Redesigning a minibinder against an ATP-binding protein

The target is an ATP-binding protein, or possibly one domain of it: MPVGFAAREEASDHLHLAVVDGGVGLRGSLSLNPRYRGVSTAEALELILVEGASRFDEPGRGGSLKRIREVALRNSGKFYVRSLDGVFFQEDVEWQVGRSFFFPGVQISIRLPKRLFLDGAPGEG

Our starting binder has 63 residues: MKKYLDLNNKKDRKKVKKLIKRSAKFLIDDLDSKKISVFVELDNGKSYVFEFYKDGDEKEYVV

Modelled complex:
């Protein structure tokens, strides 16, 4: 139906990105920090994505995924992460953690407005 | 002059890559990744892929 053409134009002011790592997954990475040995996949997702925990104890290191989450939410985006058998989803203030089909590593799916990638402030041109 | 981001345009790809690369390097460090792949969805159903390696190597292609 060509009518969806106009709706597509309005929705196309965002980019959809999937960021993929094929490593040990979020729980695997967090478990390299002895403080977090034994955490479940669900606990690891919340510790990393909400609290900013990482394999590092040093201030100023780690927290990249929390920052990506904050950018996505600040820009009215959706934030979705799969890792191992866990999934994290957030659209606004509340997040959800659940179980999903196994993913070896980490997949982060986000929507970001195109204006973040243009020179200077994106105008309503 | 109106601005649309078009990943078929080399200048626009360079802008997107520049911002993505910074985040990818932080993620590599956080996760101790060998490689981070970033898929950017195109309007034609394909994706433009940027690959960033721990050793600094980079690749890009369409799938």
């Amino acid at each position: 139906m060509p009518v969806g053409f106009a709706a597509r134009e309005e929705a196309s002011d965002h980019l959809h990105l999937a960021v993929v790592d094929g490593g040990v997954g979020l729980r695997g990475s967090l478990s390299l920090n002895p403080r977090y040995r034994g955490v479940s996949t669900a606990e690891a997702l919340e510790l990393i994505l909400v609290e900013g925990a990482s394999r590092f104890d040093e201030p100023g290191r780690g927290g990249s995924l929390k920052r990506i989450r904050e950018v996505a939410l600040r820009n009215s985006g959706k934030f979705y992460v799969r890792s191992l058998d866990g999934v994290f989803f957030q659209e606004d203030v509340e997040w959800q953690v659940g179980r999903s089909f196994f993913f070896p590593g980490v997949q982060i799916s986000i929507r970001l407005p195109k204006r973040l990638f243009l020179d200077g402030a994106p105008g309503e041109g | 002059m109106k601005k649309y981001l078009d990943l078929n345009n080399k200048k626009d790809r360079k802008k997107v890559k520049k911002l993505i690369k910074r985040s990818a390097k932080f993620l590599i460090d956080d996760l101790d990744s060998k490689k981070i792949s970033v898929f950017v969805e195109l309007d034609n159903g394909k994706s433009y892929v940027f690959e960033f390696y721990k050793d600094g190597d980079e690749k890009e292609y369409v799938v």

In the starting model, a binder strand pairs backbone to backbone with the target strand from His16 to Val20. The binder's first helix and a nearby loop cover hydrophobic target residues, including Leu65, Ile68 and Phe117, and the helix ends beside the target's Arg55 and Arg61. Every structure and outcome here comes from computation, not experiment. Each round is compared with the reference, the best design so far.

We want a binder at least as good as the start. Does Phe39 to Met with Val40 to Ile clear that bar? No, it is predicted to fall far short. Met39 keeps the backbone hydrogen bond to target Ala18 but packs there instead of on target Val20, while Ile40 holds target Leu17 and loses Leu15. Either mutation could be responsible.

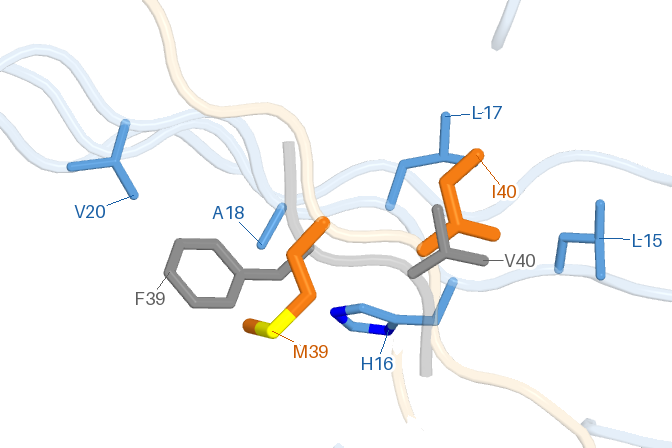
Phe39 to Met and Val40 to Ile, with old side chains gray, new ones orange, and target residues including Leu15, Leu17 and Val20 blue. Each close-up shows one of several predicted models, with close polar atoms joined by dashes; the description keeps to bonds found in a majority of the models.

What does Asp29 to Trp do to binding strength? Predicted strength drops sharply. Asp29 bonds to target Arg55 through the backbone, rests against target Phe56 and forms a salt bridge with target Arg61. With tryptophan, the binder cannot be placed reliably, perhaps because a bulky, neutral ring cannot replace that charge pair.

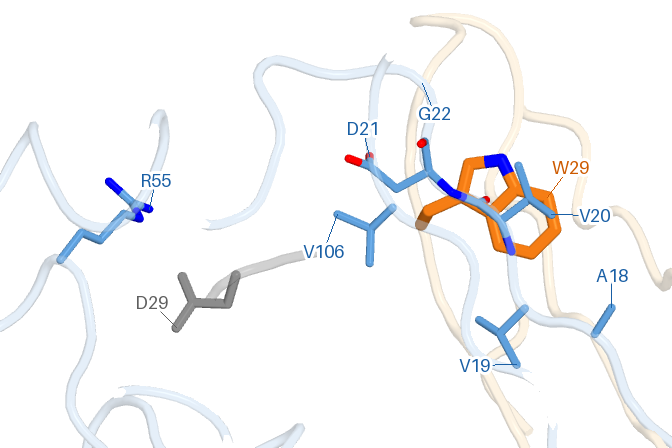
Asp29 to Trp, overlaid on the earlier pose, with target Asp21, Arg55 and Val106.

Say we change Val40 to Asp. Gain, loss, or no real change? A large predicted loss. Valine lies against target Leu15 and Leu17, and the variant has no dependable bound arrangement. Burying a charge between leucines is probably too costly.

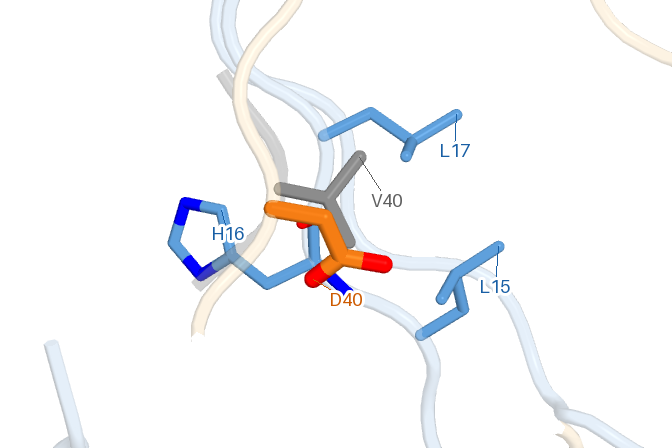
Val40 to Asp beside target Leu15, His16 and Leu17.

True or false: Asp29 to Glu with Ser37 to Thr would outperform the reference? True, by prediction, and both mutations are carried forward. Glu29 retains the contacts with target Arg55, Phe56 and Arg61, Thr37 retains the backbone bond to target Val20, and binder Phe39 adds packing on target Ala18. Glutamate generally suits helices and threonine suits strands, which may help, but we cannot credit either alone.

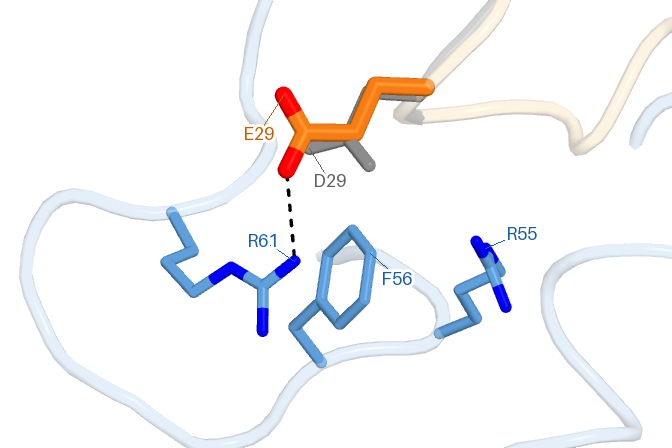
Asp29 to Glu with target Arg55, Phe56 and Arg61.

How does Val40 to Gln compare with this new reference? It probably underperforms, and by a wide margin. Glutamine still reaches target Leu15 and Leu17, though binder Leu31 loses target Leu65. A polar amide may fill the space yet lack hydrogen-bond partners there.

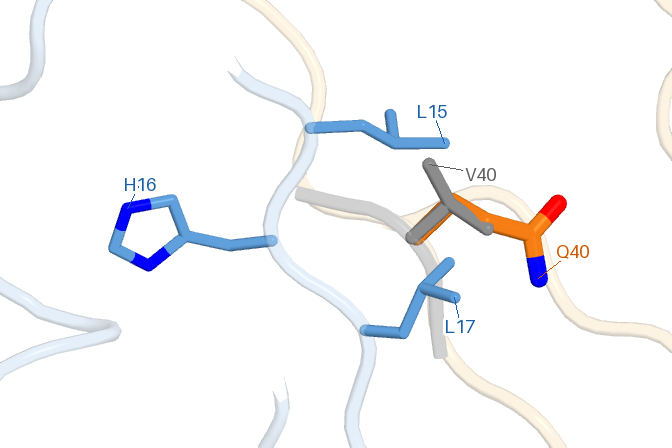
Val40 to Gln beside target Leu15, His16 and Leu17.

Is Leu19 to Asn with Glu41 to Pro at least as good as the reference? No, it is predicted to fall short. Asn19 still meets target Phe117, but offers the ring a polar surface. Pro41 touches target His16 without the former backbone bond, as proline has no amide hydrogen to donate. Both changes plausibly hurt, despite new contacts from binder Ser23 to target Glu124 and binder Val38 to target Leu17.

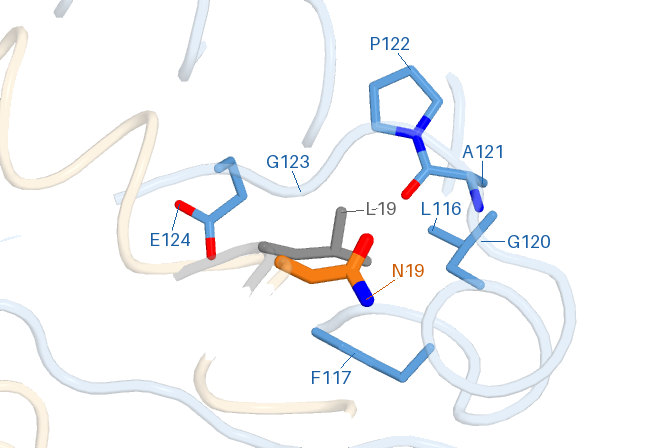
Leu19 to Asn near target Leu116, Phe117 and Pro122.

What is the impact of Leu5 to Arg with Arg22 to Glu? Computed binding strength decreases. Leu5, in a loop, nestles among target Leu15, Lys114, Phe117 and Leu118, whereas arginine only grazes Lys114. Helix position 22 has no lasting target contact either way, so lost hydrophobic packing is the likelier cause, even though binder Lys15 gains a salt bridge to target Asp119.

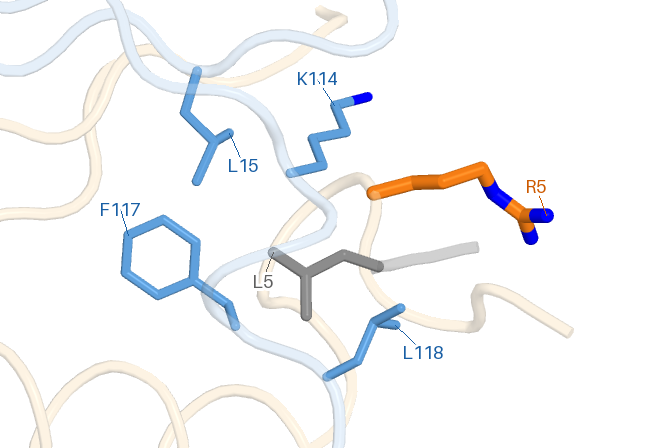
Leu5 to Arg among target Leu15, Lys114, Phe117 and Leu118.

Suppose we make Lys15 to Arg in the binder's helix. Do we gain or lose? No real change is predicted, so lysine stays. Both side chains are positive, and both merely brush target Phe117 and Leu118.

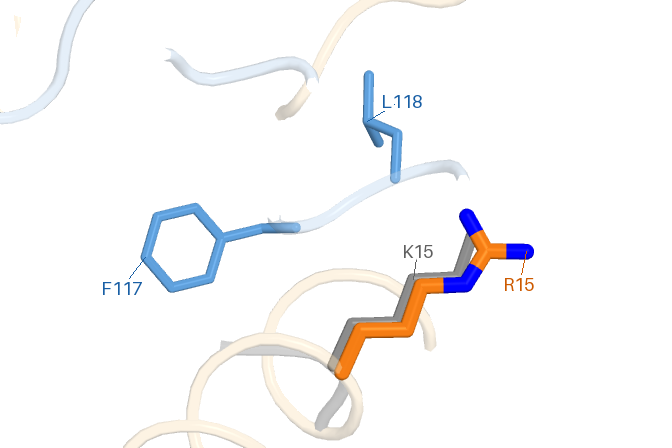
Lys15 to Arg near target Phe117 and Leu118.

True or false: Val40 to Ala would beat the reference? False, the two roughly tie in prediction, and valine stays. Alanine only skims the target leucines that valine packs against, while binder Val16 picks up target Leu15. Apparently this position tolerates a smaller side chain better than a polar one.

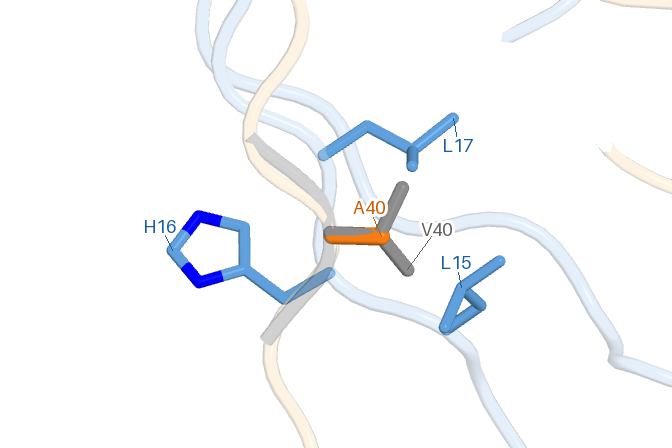
Val40 to Ala beside target Leu15, His16 and Leu17.

How does Val38 to Leu, on the same strand, measure up? It probably does far worse than the reference. Leucine keeps target Val19 and adds target Leu17, but binder Ile20 loses its own contact with Leu17. The larger side chain may crowd the space between the binder's strand and helix.

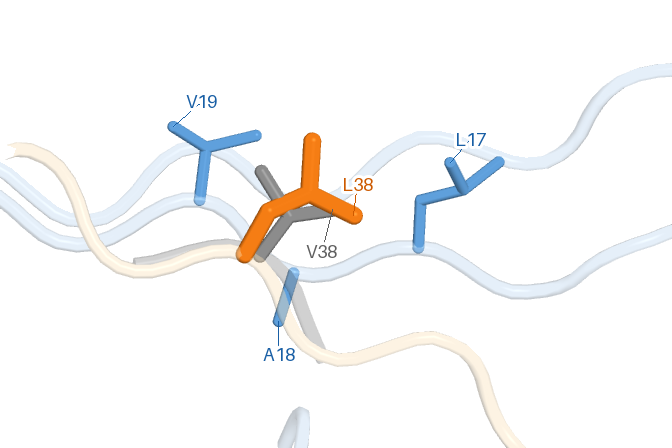
Val38 to Leu with target Leu17, Ala18 and Val19.

Does Leu5 to Tyr with Asp30 to Leu clear our bar? No, it is predicted to miss badly, and no trustworthy complex emerges. Asp30 sits at the helix end, making backbone bonds to target Ser29 and Arg55 and further hydrogen bonds to target Gly63 and Ser64. A leucine side chain cannot accept hydrogen bonds, though tyrosine might also fit poorly in Leu5's place by target Phe117.

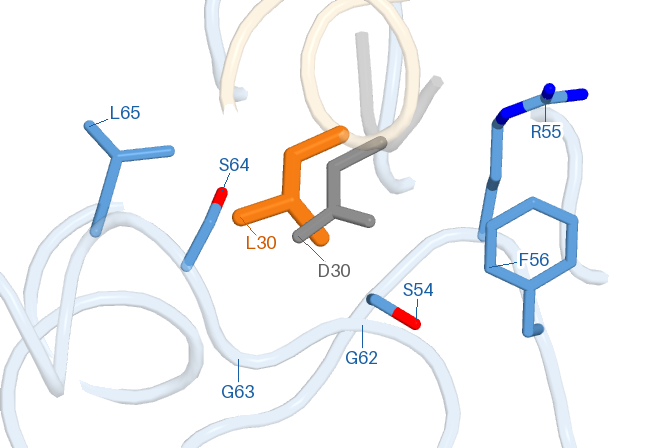
Asp30 to Leu, overlaid on the earlier pose, with target Arg55, Gly63 and Ser64.

What happens with Leu27 to Glu and Glu41 to Asn? Expected binding strength falls steeply, and the binder's placement becomes uncertain. Leu27 packs from the helix onto target Leu65 and Ile68, an unwelcoming surface for a charge. Asparagine could in principle keep Glu41's backbone bond to target His16, so suspicion falls on Glu27, without proof.

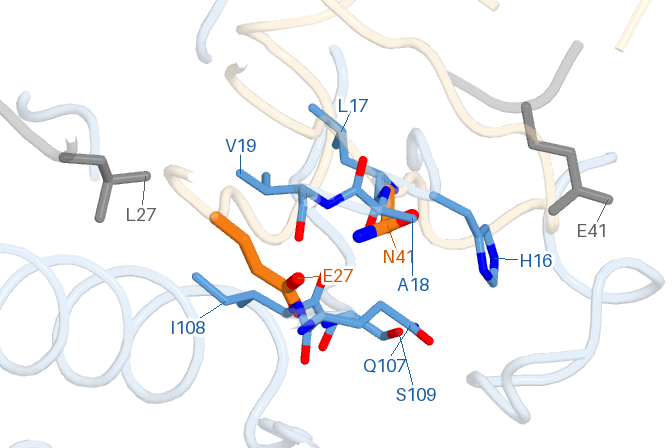
Leu27 to Glu and Glu41 to Asn, overlaid on the earlier pose, with target His16, Val19 and Ile108.

Say we combine Glu29 to Ile with Leu31 to His. Gain, loss, or neither? A heavy predicted loss, with no convincing way to sit on the target. Isoleucine cannot form the salt bridge to target Arg61, and histidine brings a polar ring where Leu31 meets target Asp21 and Leu65. Either could unsettle the helix end.

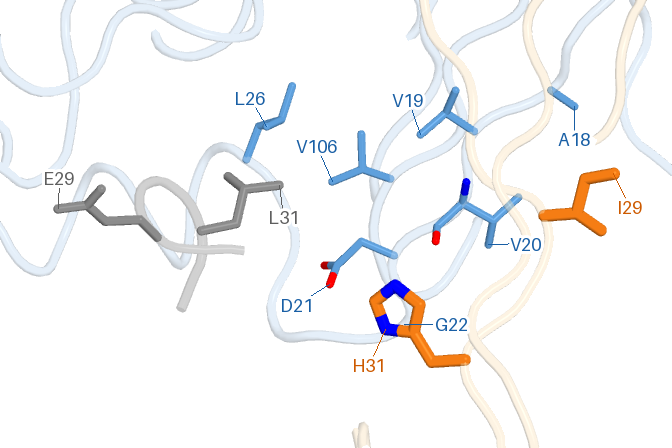
Glu29 to Ile and Leu31 to His, overlaid on the earlier pose, with target Val19, Asp21 and Leu26.

True or false: Leu42 to Ile would outperform the reference? False, it is predicted to underperform. Neither residue steadily touches the target from this strand position, and binder Val16 even gains target Leu15. The contacts do not explain this result.

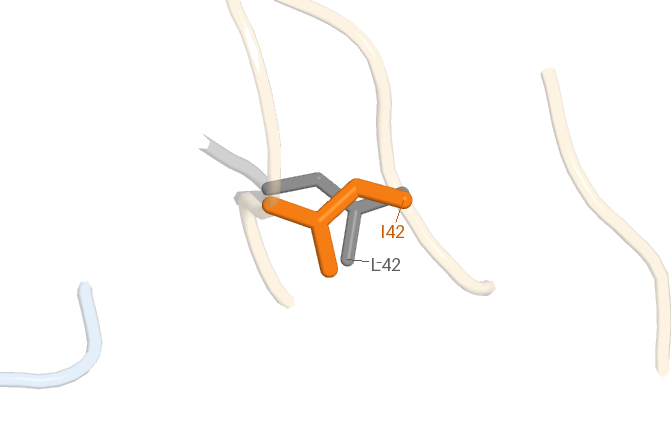
Leu42 to Ile, with no target residue close enough to draw.

How does Leu19 to Phe fare? It probably outperforms the reference, and it takes over that role. Leucine reaches only target Phe117, while phenylalanine also meets target Leu112, Leu116 and Pro122. The broad ring seems to fill this hydrophobic patch better, although binder Ile20 loses target Leu17.

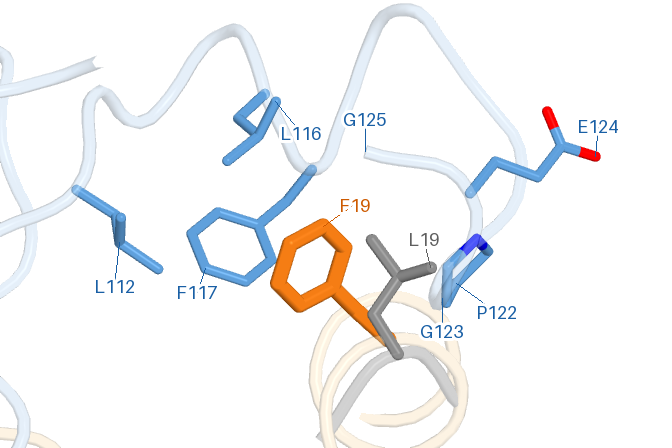
Leu19 to Phe among target Leu112, Leu116, Phe117 and Pro122.

Does Val40 to Ala with Glu41 to Met reach the raised bar? Yes, it is predicted to roughly match the reference, which stays unchanged. Met41 keeps the backbone bond to target His16 but not the packing. Alanine again loosens contact with target Leu15 and Leu17, while binder Val16 and Leu42 take up Leu15. Such gains may offset losses elsewhere, including binder Phe19's contact with target Pro122.

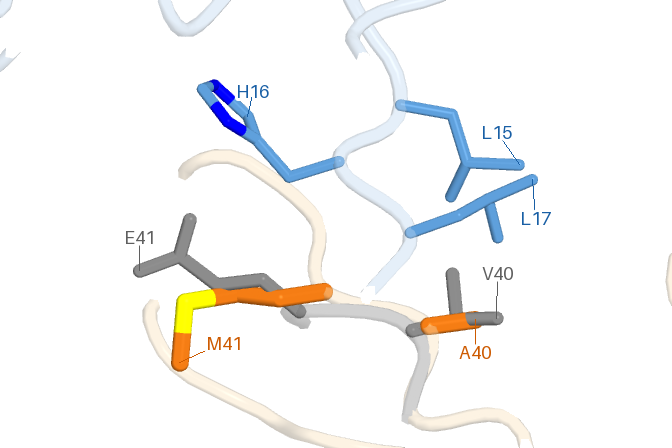
Val40 to Ala and Glu41 to Met beside target Leu15, His16 and Leu17.

What do Asp12 to Asn and Ile36 to Gly do together? Modelled binding strength decreases greatly. Helix position 12 hardly touches the target in either form, but Gly36 gives up isoleucine's packing on target Asp21 and may loosen the strand. Despite some new contacts elsewhere, binder Phe19 loses target Leu116 and Pro122, and binder Glu29 loses target Phe56. Glycine is the likelier culprit, though it is not tested alone.

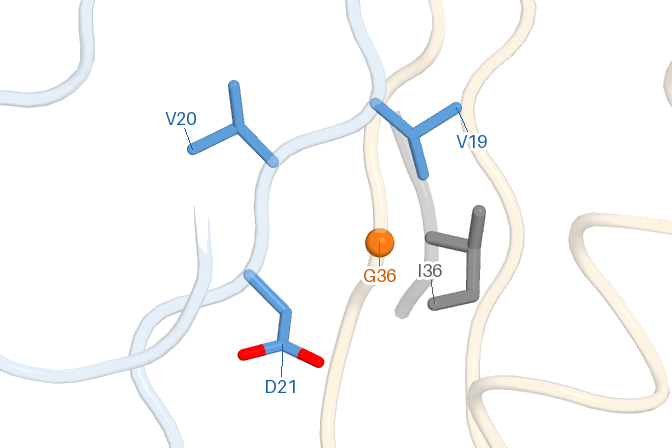
Ile36 to Gly beside target Val19, Val20 and Asp21.

The best design overall carries Leu19 to Phe, Asp29 to Glu and Ser37 to Thr. Its interface is confidently modelled, and it is predicted to bind better than the start: MKKYLDLNNKKDRKKVKKFIKRSAKFLIEDLDSKKITVFVELDNGKSYVFEFYKDGDEKEYVV

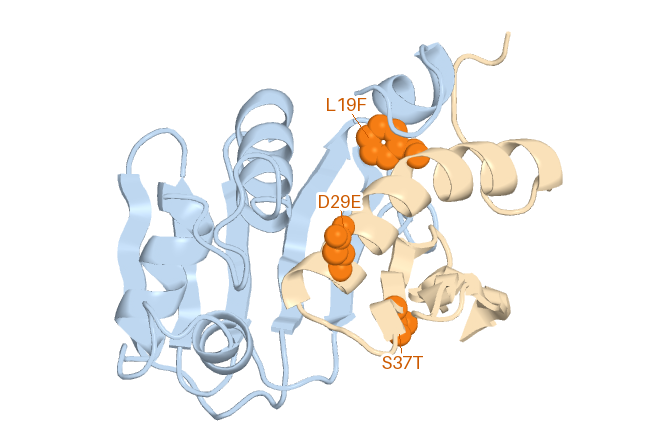
The final complex, with the target pale blue, the binder pale orange and the changed side chains as orange spheres.

So what does this target want from a binder? The predictions favor a strand that pairs with target Val20, Ala18 and His16 through binder positions 37, 39 and 41. Along it, they favor keeping Ile36 and Phe39, a compact valine at 38, and a small nonpolar residue, valine or alanine, at 40.

They also favor hydrophobic side chains at binder positions 5, 27 and 31, and phenylalanine at 19, the only improvement traced to a single mutation. At the helix end, they favor an acid at 29 facing target Arg61, and Asp30 bonding to target Gly63 and Ser64.

They argue against polar or charged residues at 40, extra bulk at 38, tryptophan at 29 and, for unclear reasons, isoleucine at 42. Glycine or proline in the pairing strand and charges at 5 or 27 also look unfavorable, though these lessons, like those for 30, 31, 37 and 39, rest on paired mutations and are less certain.